# A minibinder against RNA pyrophosphohydrolase

The target is RNA pyrophosphohydrolase from Wolbachia sp. subsp. Brugia malayi.

Target sequence: MVEQKDKYRPCVGIMLFNKQGHVFIGKRFDSDSYWQMPQGGIDDGEKLEQAALRELLEEVGTDKAKIIAKNKDWIYYNLPEEVIPTCWNGRYSGQKQRWFLMKFYGEGKDININYTDHPEFKEWRWQSVDNLVAGAIPFKKEVYKTVIEEFSSQIKVSIIK

Starting binder: NQEEIDEALIEFIMKHGFTEEEALEILRNASDGGVDKQRRAMAYLAKQFPDSELIFIALDALR

This is the structural model for those sequences.
Amino acid sequence: MVEQKDKYRPCVGIMLFNKQGHVFIGKRFDSDSYWQMPQGGIDDGEKLEQAALRELLEEVGTDKAKIIAKNKDWIYYNLPEEVIPTCWNGRYSGQKQRWFLMKFYGEGKDININYTDHPEFKEWRWQSVDNLVAGAIPFKKEVYKTVIEEFSSQIKVSIIK
Amino acid sequence: NQEEIDEALIEFIMKHGFTEEEALEILRNASDGGVDKQRRAMAYLAKQFPDSELIFIALDALR
């Protein structure tokens, strides 16, 4: 049987919301204008939940969150052709992402975006769901719309409880 | 292989207005930091071209 490598690099994304239903976004060091939700690659042998919790700790610097939901299907994103050979030895033509909805139960002081020696974000804030897409870099806006549609009702239910 | 990766990076850097000599210097400096040559080269480019969506896509892909 011929072994077939997946053309899509597996990644996780995190929609982290607080008691007010606002969502964590960070501003990357390589951007002056755009904000994003935490995301990163899944390591070999790592389960989806392990990857999501690891990315949470690495990028947001907290473990004070509960997984509420995850989306059912991979969300696919194709790389531009000129990017493909510059990343991962040309192994991947795009990414596939699984997203996790997580409820934060800590306080602001429990967030530490400088947790690792190589932080992903230079700044962070809580953002309303309604304003989440407007601040995102253009190539992420459609993914963000999909994630918001998937999770919005569950956020509303969770903050009532 | 590493030679093919370097050629792809050089081409990408040159498309952003660098000469081949400049691209080789950028790549050499990125290599001094160990195993993350691709990420380091892209991070340098992102500082030079903060409005380039293509470079940000490449950085995001390397995460």

None of these binders has been made or tested, so every structure and binding effect is a prediction.

## The binder's C-terminal helix and its neighbours

The first design carries L9Y, R39S and D60N, and its predicted binding is worse than that of the incumbent, the starting binder. D60 forms salt bridges with target R28 and K140, whereas neutral N60 hydrogen-bonds to target Q36 and K140. The lost charge plausibly outweighs a new hydrogen bond from Y9 to the backbone of target T86.

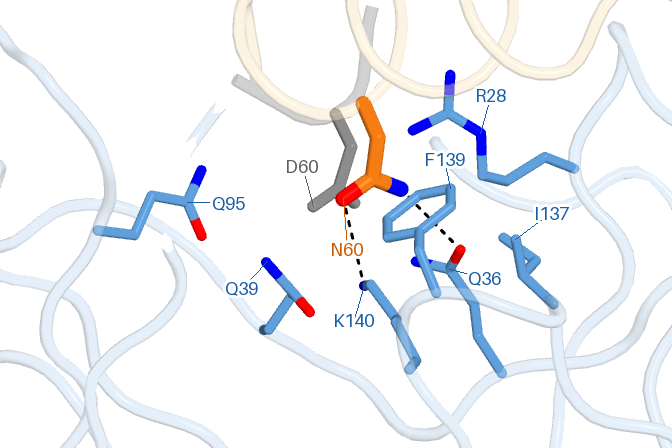
D60N near target R28, Q36 and K140, with the old side chain gray, the new one orange and target residues blue. The close-ups each come from a single predicted structure, whose polar contacts are dashed; the text goes by what most predictions agree on, which may be fewer bonds.

The I57L, L62A and R63P design is expected to bind far worse. It cannot be placed reliably on the target. In the incumbent, terminal R63 pairs with target E59 and E120, and L62 rests on target C87. Proline cannot form those salt bridges, and alanine offers less packing surface.

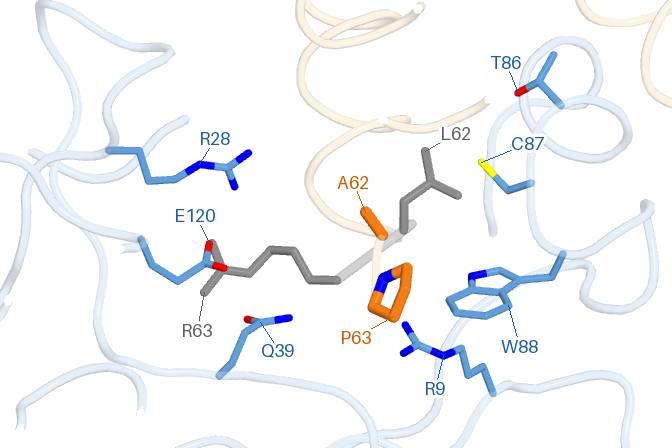
R63P and L62A laid onto the incumbent's pose, near target R9, C87 and E120.

Together, Q38V, E53F and F56L seem binding-neutral in the model, and the incumbent stays. F53 still touches target F139 but loses the hydrogen bond to its backbone. L56 keeps target D30 and S31 while exchanging I137 for Y34, suggesting that position 56 does not need a ring.

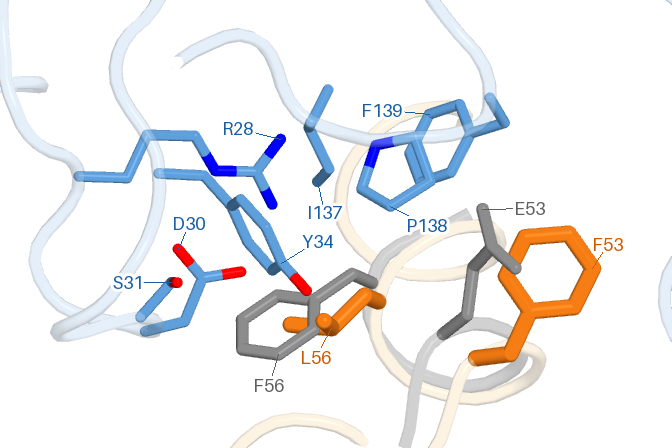
F56L and E53F near target D30, Y34 and F139.

Following A8G, K15P and L62Y, the complex is predicted to be less stable. Y62 keeps target C87 and adds hydrogen bonds to the target backbone at T86 and W88, but G8 has little hold on target P85. Glycine and proline both tend to destabilize helices, so helix 1 may suffer.

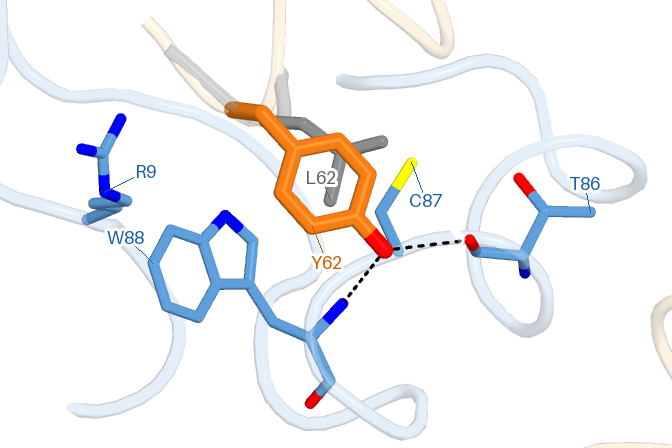
L62Y near target T86, C87 and W88.

With F12Y, E53I and L54V, modelled recognition of the target is poorer. I53 touches target P138 in place of F139 and loses the hydrogen bond there. The shorter V54 no longer reaches target V83, although Y12 now does. Either loss could contribute.

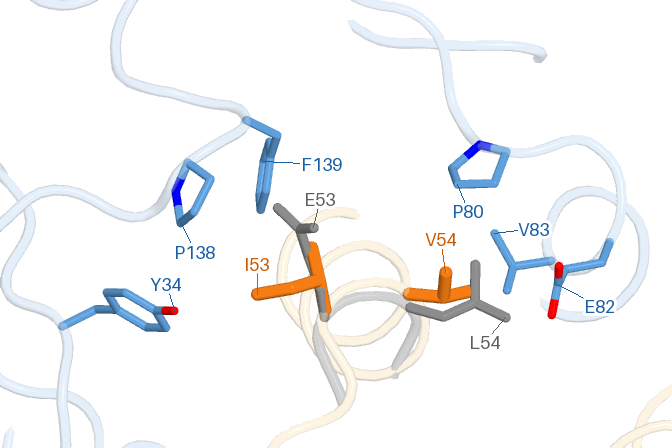
L54V and E53I near target P80, V83, P138 and F139.

The binder with R39Q, E53T and A61K is a far weaker predicted hit than the incumbent. No dependable binding arrangement emerges. A61 ordinarily nestles against target L79 and C87 while its backbone hydrogen-bonds to target R9 and W88, and a long, charged lysine probably fits badly there.

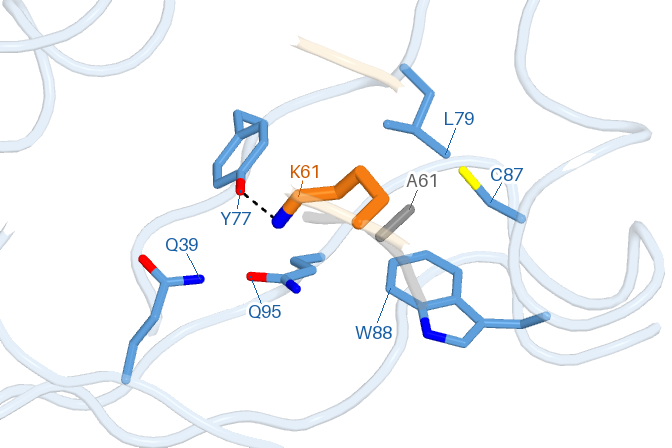
A61K near target L79, C87 and W88.

Compared with the incumbent, the M42V, D60S and A61K design is computed to bind far worse. Its placement is uncertain too. Lysine 61 is again a suspect, but serine also removes the charge that pairs with target R28 and K140, and valine shortens a side chain lying against target T86.

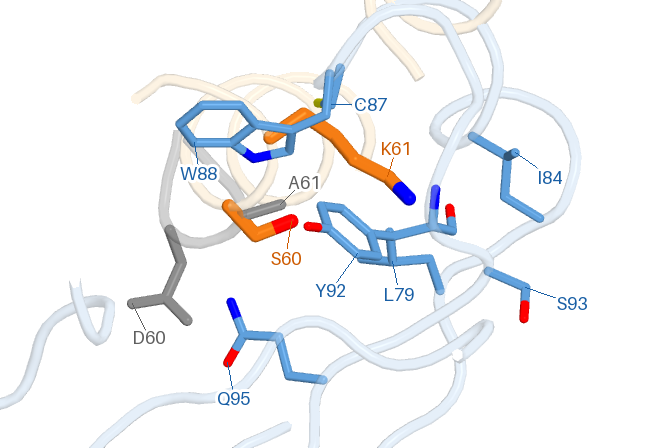
D60S and A61K laid onto the incumbent's pose, near target L79, W88 and Q95.

The A8M, L59K and R63E design is expected to bind worse. M8 and K59 keep their respective target partners, P85 and D30. The backbone of E63 still bonds to target R9, but the salt bridges to target E59 and E120 disappear. An acid now faces the acidic E120, making charge reversal the likeliest cause.

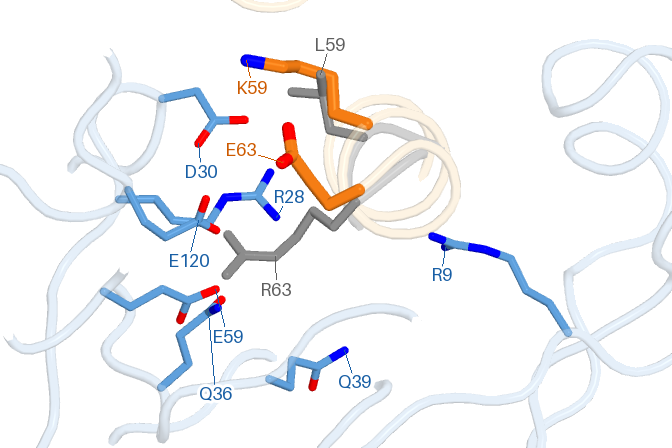
R63E and L59K near target D30, E59 and E120.

In the model, F12Y, F56W and L62T seem to hurt binding. The new contacts cannot be read with confidence. Tryptophan may crowd the site where F56 meets target D30, S31 and I137, while threonine offers target C87 less nonpolar surface than leucine.

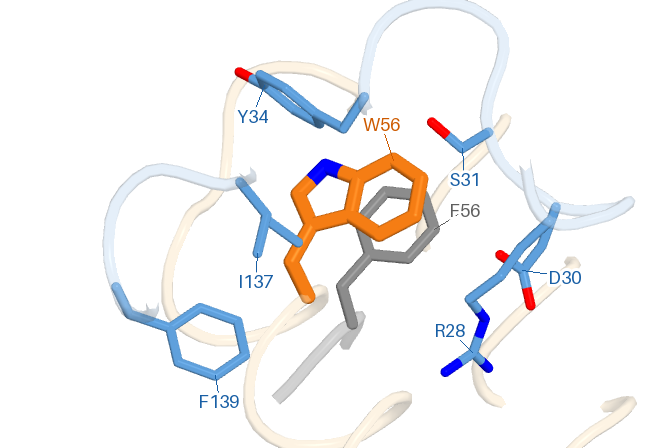
F56W near target D30, S31 and I137.

## The target surface from E82 to N89

After F12Y, R39N and A58V, the predicted complex is far less stable. Its geometry is unresolved. In the incumbent, A58 sits against target V83, where a branched valine may lack room, and F12 lies on target E82 and T86. Each design with F12Y has fared worse, though none isolates it.

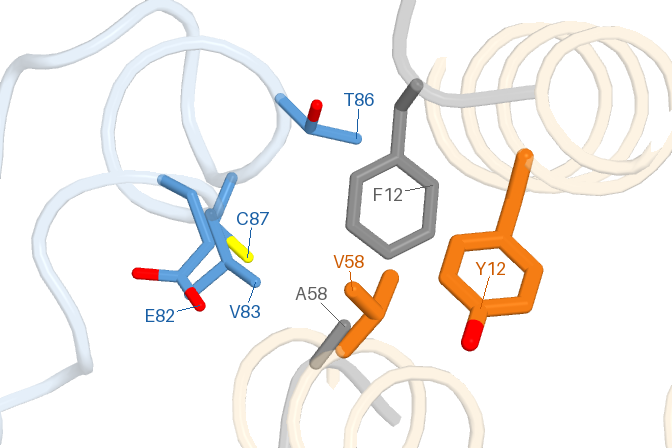
A58V and F12Y near target E82, V83 and T86.

With I5S, L24K and Q38E, predicted recognition is better, and this design becomes the incumbent. S5 replaces packing against target N89 with a hydrogen bond, which suits a polar amide. E38 only grazes target T86, as glutamine did, and position 24 has no lasting target contact. The credit cannot be assigned to one edit.

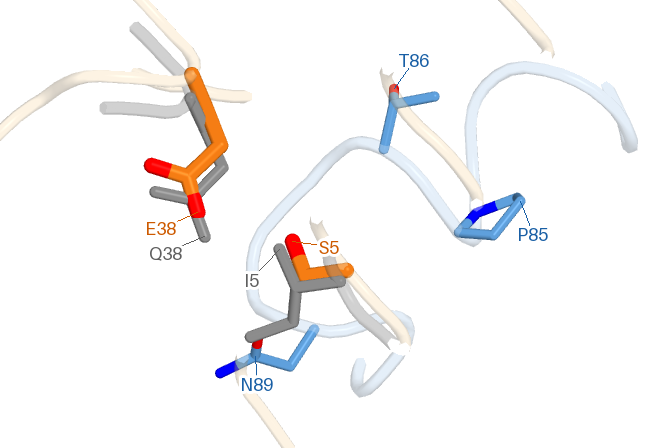
I5S and Q38E near target P85, T86 and N89.

Adding E11K, K15R and A41V gives a stronger predicted hit, and all three are carried forward. K15 merely brushes target E82, whereas R15 lies against it and forms a salt bridge. This plausibly outweighs the loss of the S5 hydrogen bond and of some helix 4 packing. Positions 11 and 41 do not engage the target steadily, but could act indirectly.

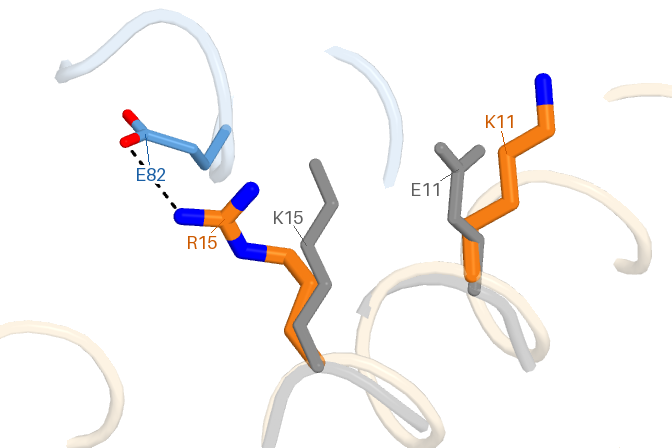
K15R and E11K near target E82.

The S5E, F12A and F56K design is judged a worse binder by prediction. A12 gives up the ring that covers target E82 and T86, and R15 loses its packing against E82. E5 touches target N89 and K56 adds hydrogen bonds to target R28 and D30, apparently without compensating.

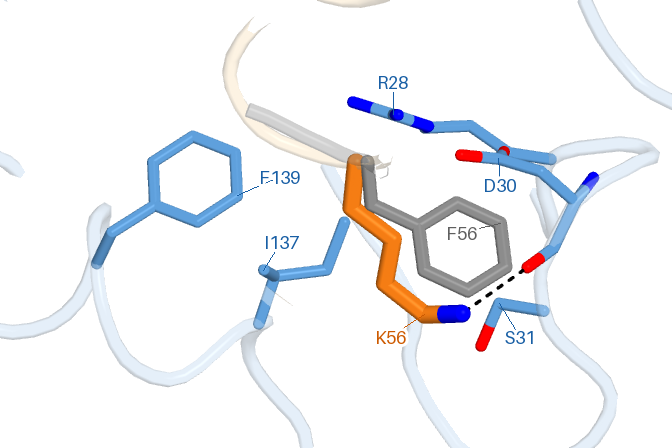
F56K near target R28, D30 and S31.

## The target surface around F139 and P80

The H16E, D36E and E53P design is expected to bind far worse. E53 lies along target I137, P138 and F139 and hydrogen-bonds to the F139 backbone. Proline keeps none of this and may distort helix 4. Positions 16 and 36 make no sustained target contact before or after.

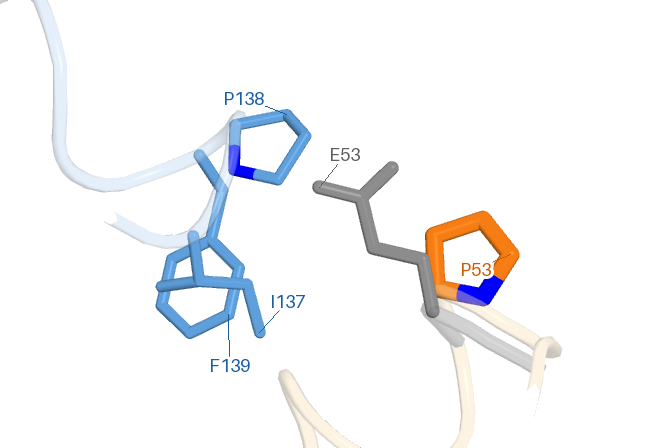
E53P near target I137, P138 and F139.

As modelled, L54Y, F56R and I57Y appear to weaken binding. Y54 gains a hydrogen bond to target E82, and Y57 reaches target Y77 and L79. However, R56 leaves target D30 and S31 for Y34 and R28, and E53 loses target F139. The larger side chains may make their contacts at their neighbours' expense.

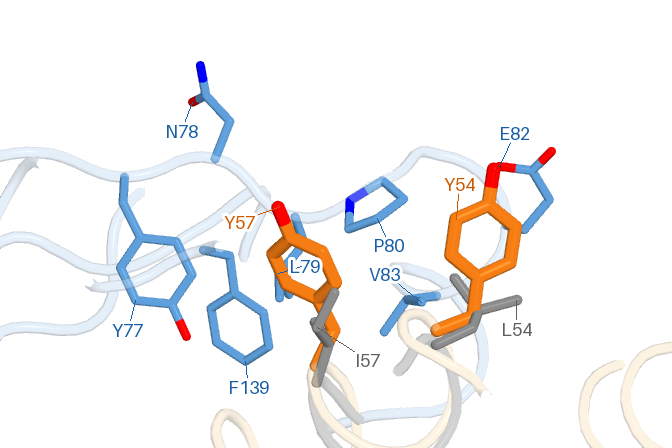
I57Y and L54Y near target Y77, P80, E82 and F139.

Following L9Y, M42L and E53Y, the computed complex is far less stable. Y53 preserves the glutamate's contacts, and Y9 adds a hydrogen bond to the backbone of target T86. L42 loses methionine's contact with that threonine, but the contacts do not readily explain so large a drop.

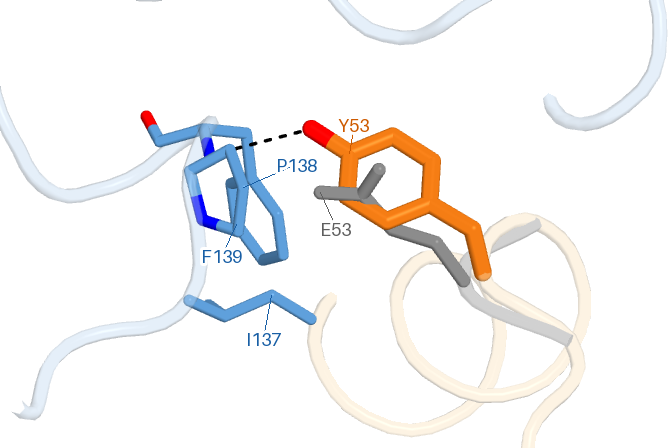
E53Y near target I137, P138 and F139.

## The target loops at D30 and W88

With L9R, L59H and L62F, predicted recognition is far poorer. R9 still meets target T86, H59 adds a hydrogen bond to target D30, and F62 extends from target C87 to W88. These contacts leave the result unexplained, although placing a charge in a leucine's packing site may be costly.

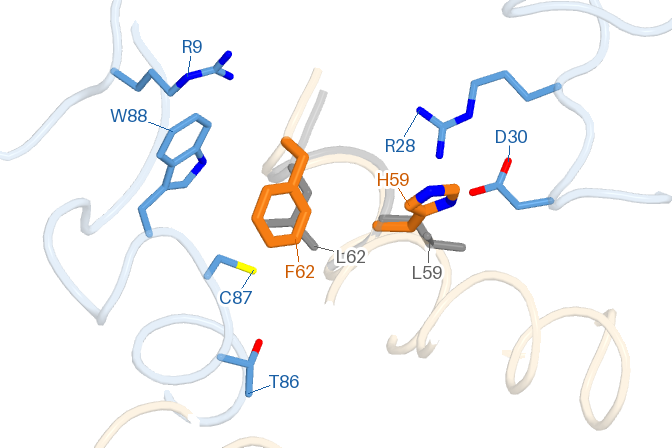
L62F and L59H near target D30, C87 and W88.

The binder with N1S, S31G and F56L is a stronger predicted hit and replaces the incumbent. L56 keeps target D30 and trades target S31 for Y34, while binder positions 1 and 31 make little or no contact. In helix 3, V35 gains target W88 and E38 gains target T86 and C87, though E53 and A58 lose packing. Since F56L also appeared in a neutral design, any benefit may depend on its companions.

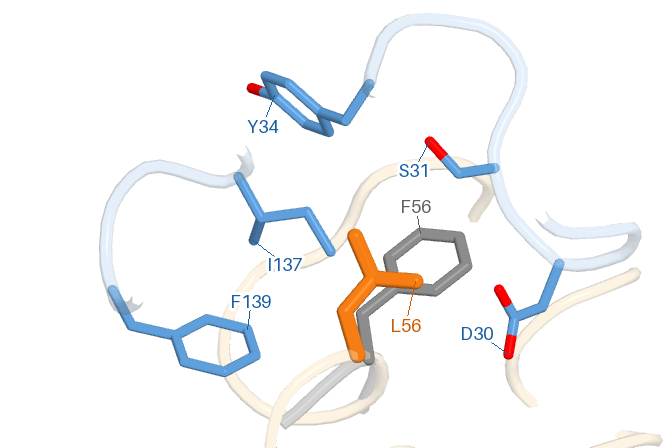
F56L near target D30, S31 and Y34.

## The interface as a whole

This last design is the best overall and is predicted to bind far better than the start. It carries N1S, I5S, E11K, K15R, L24K, S31G, Q38E, A41V and F56L.

Final binder: SQEESDEALIKFIMRHGFTEEEAKEILRNAGDGGVDKERRVMAYLAKQFPDSELILIALDALR

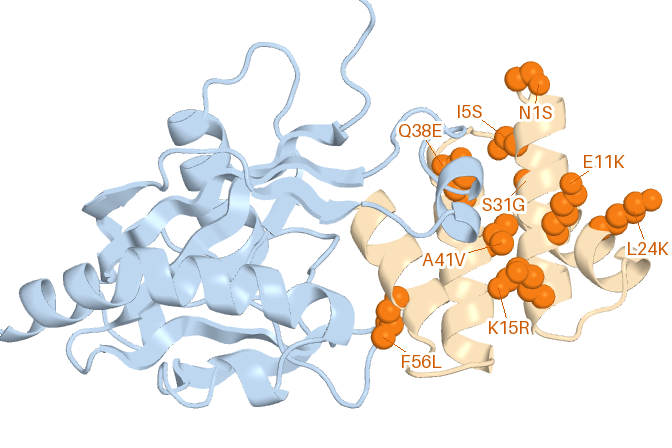
The final complex, with the target pale blue, the binder pale orange and side chains that differ from the start as orange spheres.

The predictions favor an interface built on helix 4, with an acid at 60 for target R28 and K140 and arginine at 63 for target E59 and E120. They favor small alanines at 58 and 61, and moderately sized hydrophobic side chains nearby: L54 and I57 against target P80, L56 and L59 against target D30, and L62 against target C87.

From helices 1 and 3, the favored design surrounds target T86 with nonpolar L9, F12 and M42, pairs R15 with target E82, and hydrogen-bonds E38 to the target backbone at W88 and N89.

Because the edits come in groups, each preference is an inference. The predictions argue against removing the charges at 60 and 63, putting proline in the contacting helices, enlarging 58 or 61, and adding bulky rings merely to gain contacts.